# Reshaping a minibinder against RteC

The target was the RteC protein from Bacteroidales, possibly a single domain of it.

Target sequence: MKTIKAFSNKVIDLADVQDYERITAEFNRLTKDYYTKEKNAIQQLRTLRQIRIRLSLAKKVYEVTGKETEYIIRLLKNEEEIVLTLISQACGLDMLPAGDRPVRLSWSGKLIDLVEIAYGLYVSRCINGGRCDIKEIIAGFEQLFGVRLPHIYNRLLAIRNRKNGRTPFLKWLCEQIERDADLKDE

Starting minibinder, 66 residues: MKKIIKKAKKELKKAAEGDPADALFVNIFILIIIHRLKKNPGDKKKSKKLYKALKPIAEEIKKEKS

This is the structural model for those sequences.
């Protein structure tokens, strides 16, 4: 029975909480200092990932193992996600402004129009290099806009069977962009 | 034991001199070592094992700079 060993491991982990707070504080100080010397966020991300890989190798090759090493690797993963999120927000700010507070998006159009967009993204292979299915794209849209898109395969079939052109919403989007661009040229 | 670790810290920091990415790596690695040693003070075998792990890392950093 593995219960006694598992319980002992949990107790040891809980006793380390204050030490982990100190490790976190020192880690944050070190990364903050690094950011004052390297301002390129992409390079920051590369450096953090390289350090995580080197620590993972040091675990195996030099037997530098332990809870502290695993904890630091988790801190590095979290820091990588933060830097990646900041890069993504900066790209969104260049294309669509994002405020200093959480932005909640809602969809004011027809749900079938969202499905049309998702279908186009799916067949274009622009998402994950084409290594995702349509349901994953739809789940992303559901999360982004706070909507439910049930019966996705029926909605895809309805798009394919359209008699007045399959992509009226995408065409309309193209026209809106052209119209806006023409107005600004004037 | 602390003398050995202090010597290894000096070698690692010297190897990382002038490169902020190497300095970050070295300081993170030292952070791990320091906190592990606080849990097991007085273990000479563990200190020697940790020093042996630090020295090849310093050599890797020097190689990458050449």

The site was mostly helical, with a nonpolar stretch formed by target L30, I51, L55 and I72 and charged residues such as target R54 and E63 nearby. The binder's second helix lay along it, presenting L24, F25 and I32, while its third helix rested on target Y62.

Every structure and effect on binding described here was computed, not measured. Each step applied several swaps to the parent sequence, the best design up to that point.

## Step 1: A23K + L31F + R36H + P56A

Predicted affinity rose with these four swaps, and the variant became the parent sequence. Binder L31 had touched only target E26, whereas F31 also reached target R22 and I23. Binder H36 kept the hydrogen bond to the target T65 backbone but gave up packing against target E68. Binder A56 stayed on target Y62, K23 found no steady partner, and E60 gained a salt bridge to target R54. The broader aromatic contact may have helped, although no swap was tested alone.

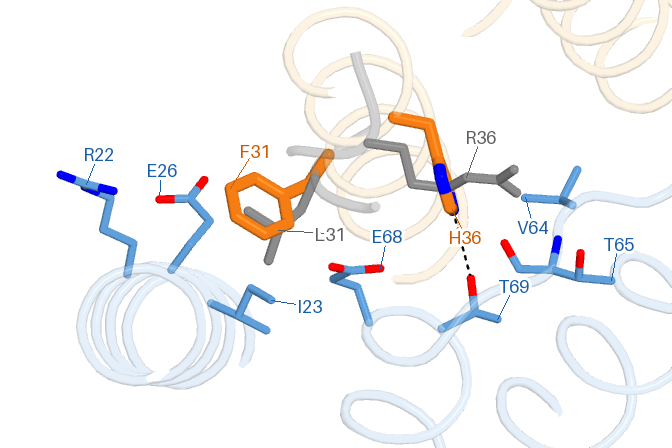
R36H and L31F near target R22, I23, E26, T65 and E68, with old side chains gray, new ones orange and target residues blue. Here and below, any dashes link polar atoms that lie close in one sampled model; some don't hold up in repeat predictions, and the text doesn't count them.

## Step 2: A21L + F25V + I28L + E60W

This set was predicted to be severely damaging. In the parent sequence, binder F25 lay against target I51, R54 and L55, A21 against target T47, and I28 against target F27, while E60 paired with target R54. The variant could not be placed reliably, so lost packing from the smaller valine is only a possible cause.

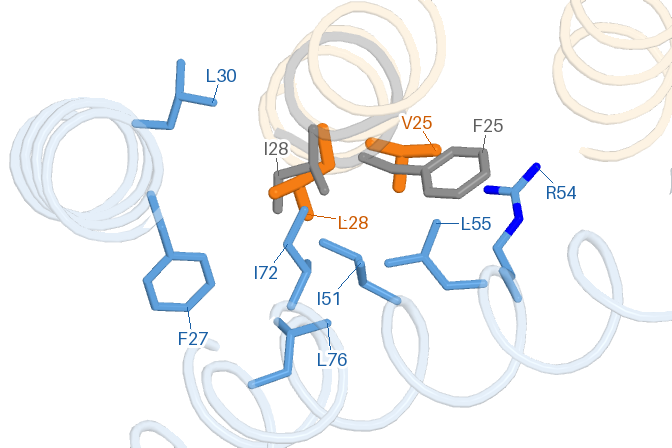
I28L and F25V overlaid on the parent's pose, near target F27, I51, R54 and L55.

## Step 3: A21L + F25N + N27S + E60Q

With these swaps, predicted affinity fell sharply. A small polar amide replaced the binder's F25 ring, serine shortened the side chain that had met target L30, and glutamine removed a charge facing target R54. No dependable bound structure emerged to show which change mattered.

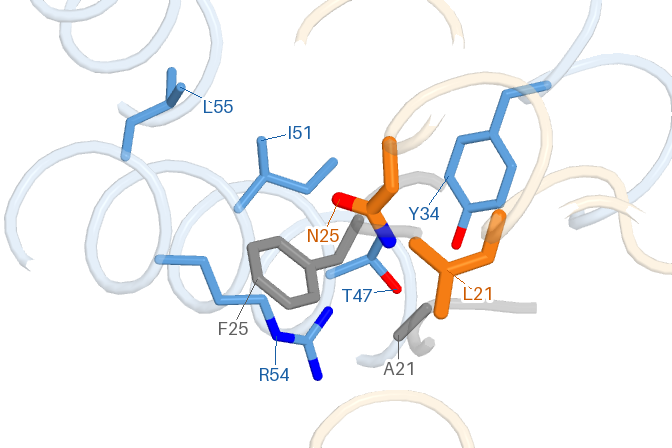
F25N and A21L with target Y34, T47, I51, R54 and L55.

## Step 4: F25D + I33W

The pair was predicted to be damaging. Binder D25 still touched target I51 and formed a salt bridge with target R54, but no longer reached target L55. Binder D22 and E64 lost their own bridges to that arginine, and W33 lacked the contact I33 had made with target V64. The new charge pair may have merely displaced existing ones while sacrificing nonpolar surface.

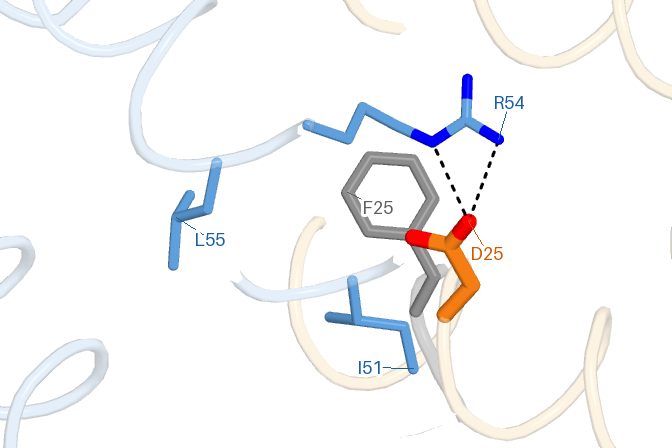
F25D beside target I51, R54 and L55.

## Step 5: N27E + F29D + A56E + I61V

A large fall in predicted affinity followed. Binder E27 stayed on target L30 but brought a negative charge close to target D33. Binder F29 had rested on target V64, whereas D29 only grazed target L55, and V61 lost the faint contact of I61 with target R54. Binder E56 traded target Y62 for a salt bridge with target K60. Repulsion and lost packing plausibly outweighed that bridge.

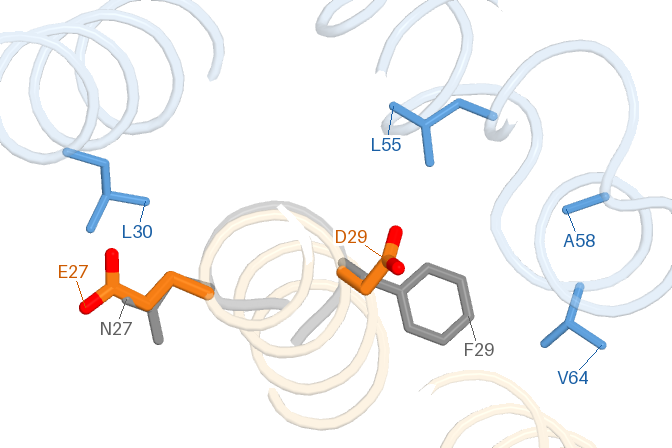
N27E and F29D among target L30, L55, A58 and V64.

## Step 6: F25G + E64Y

Predicted affinity fell steeply for this pair. Without a side chain, binder G25 merely brushed target I51 and left target R54 and L55. Binder Y64 could not replace the glutamate's salt bridge to target R54, and the bridge from binder E60 vanished too. Binder F29 picked up target R54 and L55, apparently without making up the loss.

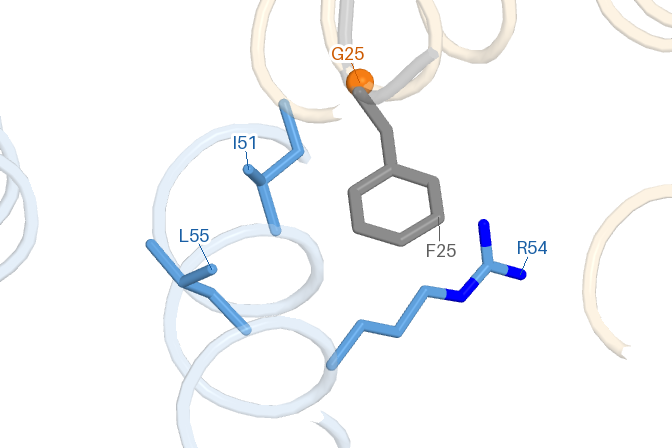
F25G facing target I51, R54 and L55.

## Step 7: F25A + F29Y + I32E + K39L

Together these swaps were predicted to be highly damaging. They removed the binder's F25 ring, added a hydroxyl to F29, put a charge where I32 had met target L55 and I72, and took away the lysine paired with target D19. Burying a carboxylate is generally costly, but the modelled complex was too uncertain to confirm that explanation.

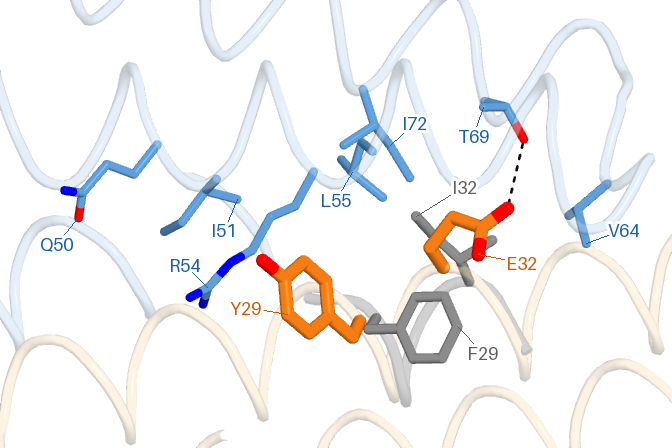
I32E and F29Y near target L55, V64, T69 and I72.

## Step 8: F25Y + F31H

Exchanging these two rings made predicted affinity fall a long way. Binder Y25 held target I51 and R54 but lost target L55, while H31 held target I23 and E26 but lost target R22. Both rings are more polar than phenylalanine, which suggests that aromatic character alone was insufficient at one or both positions.

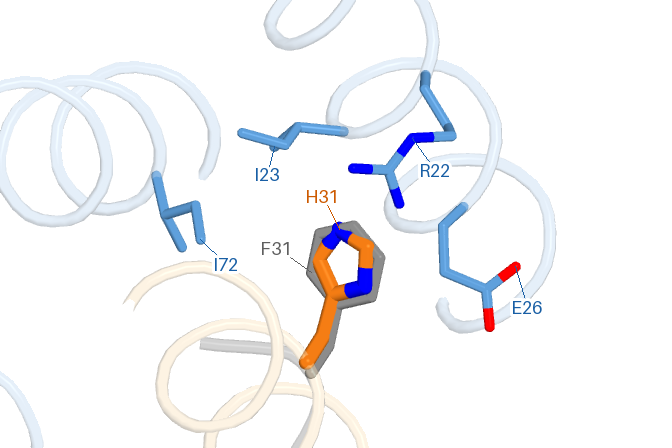
F31H with target R22, I23, E26 and I72.

## Step 9: F25W + F31K + I61E + E64W

Here the prediction was of heavy damage. Tryptophan may have been too bulky for the space binder F25 filled, lysine brought positive charge to a position near target R22, and binder W64 could not form a salt bridge with target R54. These remain guesses, since the variant had no trustworthy placement.

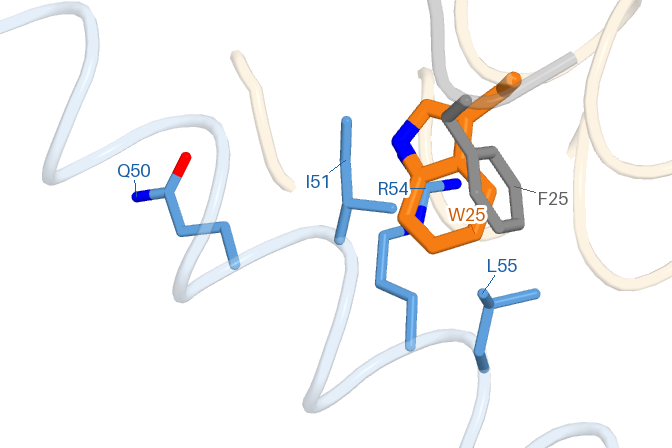
F25W superimposed on the parent's pose, beside target Q50, I51, R54 and L55.

## Step 10: K39H + E60Y

Predicted affinity fell with these two swaps. Binder K39 had formed a salt bridge with target D19, but H39 only skimmed target D19 and R22. Binder Y60 leaned against target R54 where E60 had paired with its charge. Losing either bridge could explain the decline.

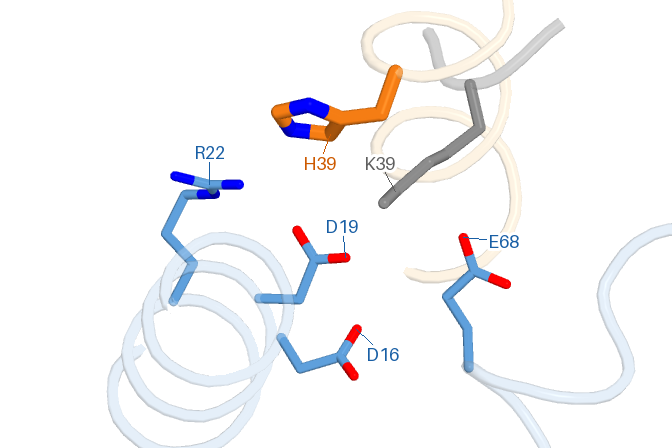
K39H near target D16, D19, R22 and E68.

## Step 11: H35L + A53L

The two leucines together were predicted to be damaging. Binder H35 had touched target D19 and E68, whereas L35 met target I23. Binder L53 kept the alanine's contact with target Y62 and added target A58. These contacts looked chemically reasonable and did not explain the result.

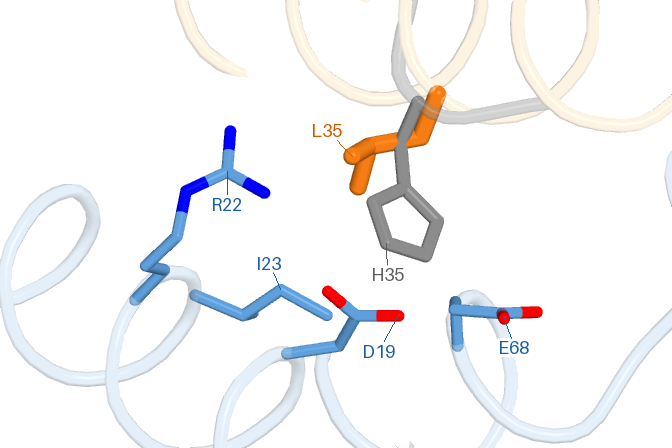
H35L among target D19, R22, I23 and E68.

## Step 12: F25I + L50E + I61V + E64R

This combination sent predicted affinity far down. Binder I25 retained target I51 and R54 but missed target L55, and E50 pressed a charge against nonpolar target V64. Binder R64 turned a salt bridge with target R54 into a meeting of like charges, while binder D22 and V61 lost their links to that arginine. Poorer packing and repulsion may both have contributed.

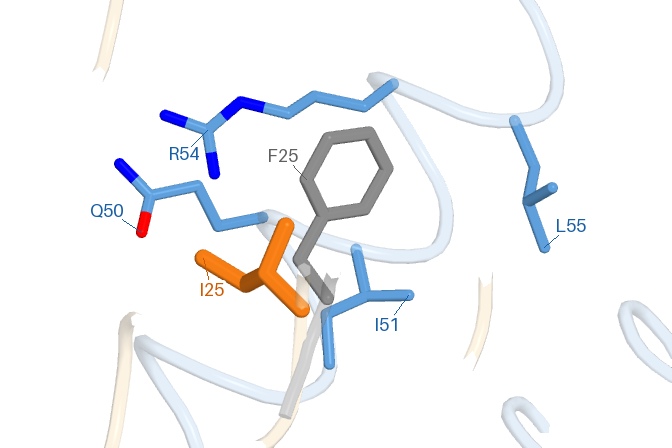
F25I next to target Q50, I51, R54 and L55.

## Step 13: F29L + K49R

These swaps were predicted to be tolerated, with essentially no change, and were not carried forward. Binder R49 preserved the lysine's salt bridge to target E63 and added packing against it. Binder L29 touched target L55 and V64 only lightly, where F29 had rested on the latter, and E60 lost its bridge to target R54. Gains and losses may have cancelled.

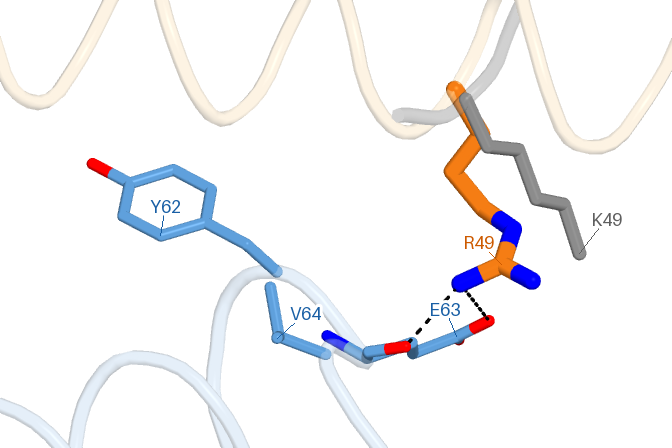
K49R beside target Y62, E63 and V64.

## Step 14: G18D + K52M + A53L + I61L

For this set, predicted affinity fell. Binder positions 18 and 52 had no steady target contact before or after. Position 53 moved from target Y62 to target K60 and V61, while binder L61 and E60 lost touch with target R54. A53L had now appeared in two declines, hinting that a small residue suited this position, though it was never isolated.

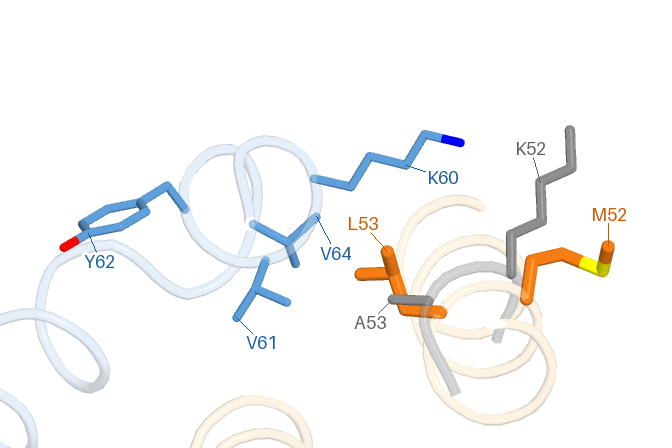
A53L and K52M near target K60, V61, Y62 and V64.

## Step 15: A21V + F31Y

These modest enlargements were predicted to be damaging. Binder V21 touched target T47 just as alanine had. Binder Y31 kept target I23 and E26 but, like histidine earlier, lost target R22, and I28 came away from target F27. Either the hydroxyl or the branched valine could have disturbed the fit.

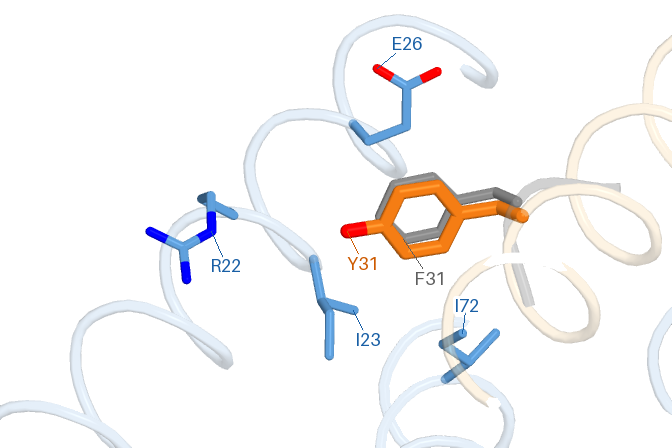
F31Y facing target R22, I23, E26 and I72.

## Step 16: K10R + H35L

This pair was predicted to be advantageous, and both swaps were kept. Binder position 10, on the first helix, made no steady target contact with either side chain. Binder L35 again exchanged target D19 and E68 for target I23, a natural nonpolar partner, while F31 gained target I72 and I32 gained target V64. The contrast with step 11 suggests that L35 helped and A53L had been the burden, but a contribution from K10R cannot be excluded.

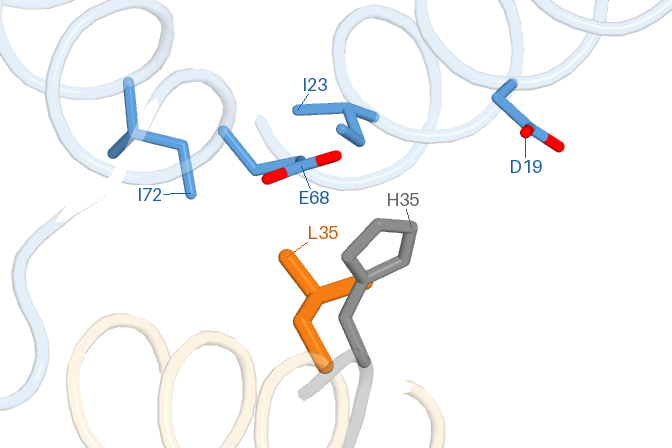
H35L with target D19, I23, E68 and I72.

## The final design

The best design came from step 16 and carried K10R + A23K + L31F + H35L + R36H + P56A. Its predicted affinity was far above that of the start, and its interface was modelled with confidence.

Final sequence: MKKIIKKAKRELKKAAEGDPADKLFVNIFIFIIILHLKKNPGDKKKSKKLYKALKAIAEEIKKEKS

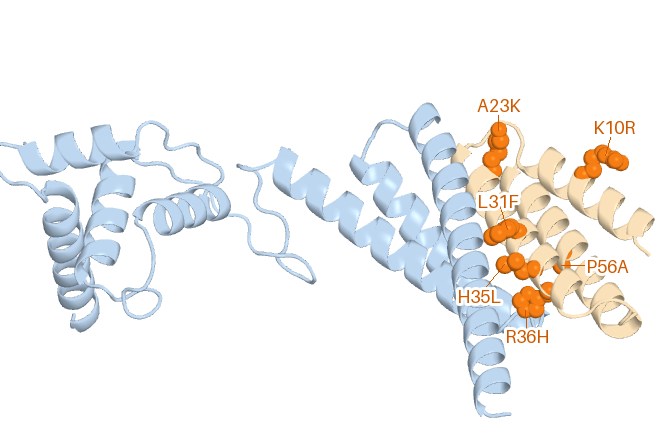
The whole final complex, with the target pale blue, the binder pale orange and side chains that differ from the start as orange spheres.

## What RteC wants from a binder

The predictions favor a nonpolar face on the binder's second helix: L24 against target L30, T31, Y34 and I51, F25 against target I51, R54 and L55, and I32 against target L55, V64 and I72. Every variant lacking F25 fared worse, although each carried other swaps too. Binder F31 and L35 extend this face over target I23, and H36 hydrogen-bonds to the target backbone at V64 and T65.

On the third helix, they favor small A53 and A56 alongside I57 on target Y62, acidic E60 and E64 beside target R54, and a positive residue at 49 for target E63. Binder K39 likewise suits the acidic patch around target D19 and E68.

The predictions argue against replacing binder F25, putting more polar side chains at 31, enlarging 53, introducing acids at 29 or 32, or facing target R54 with a positive charge.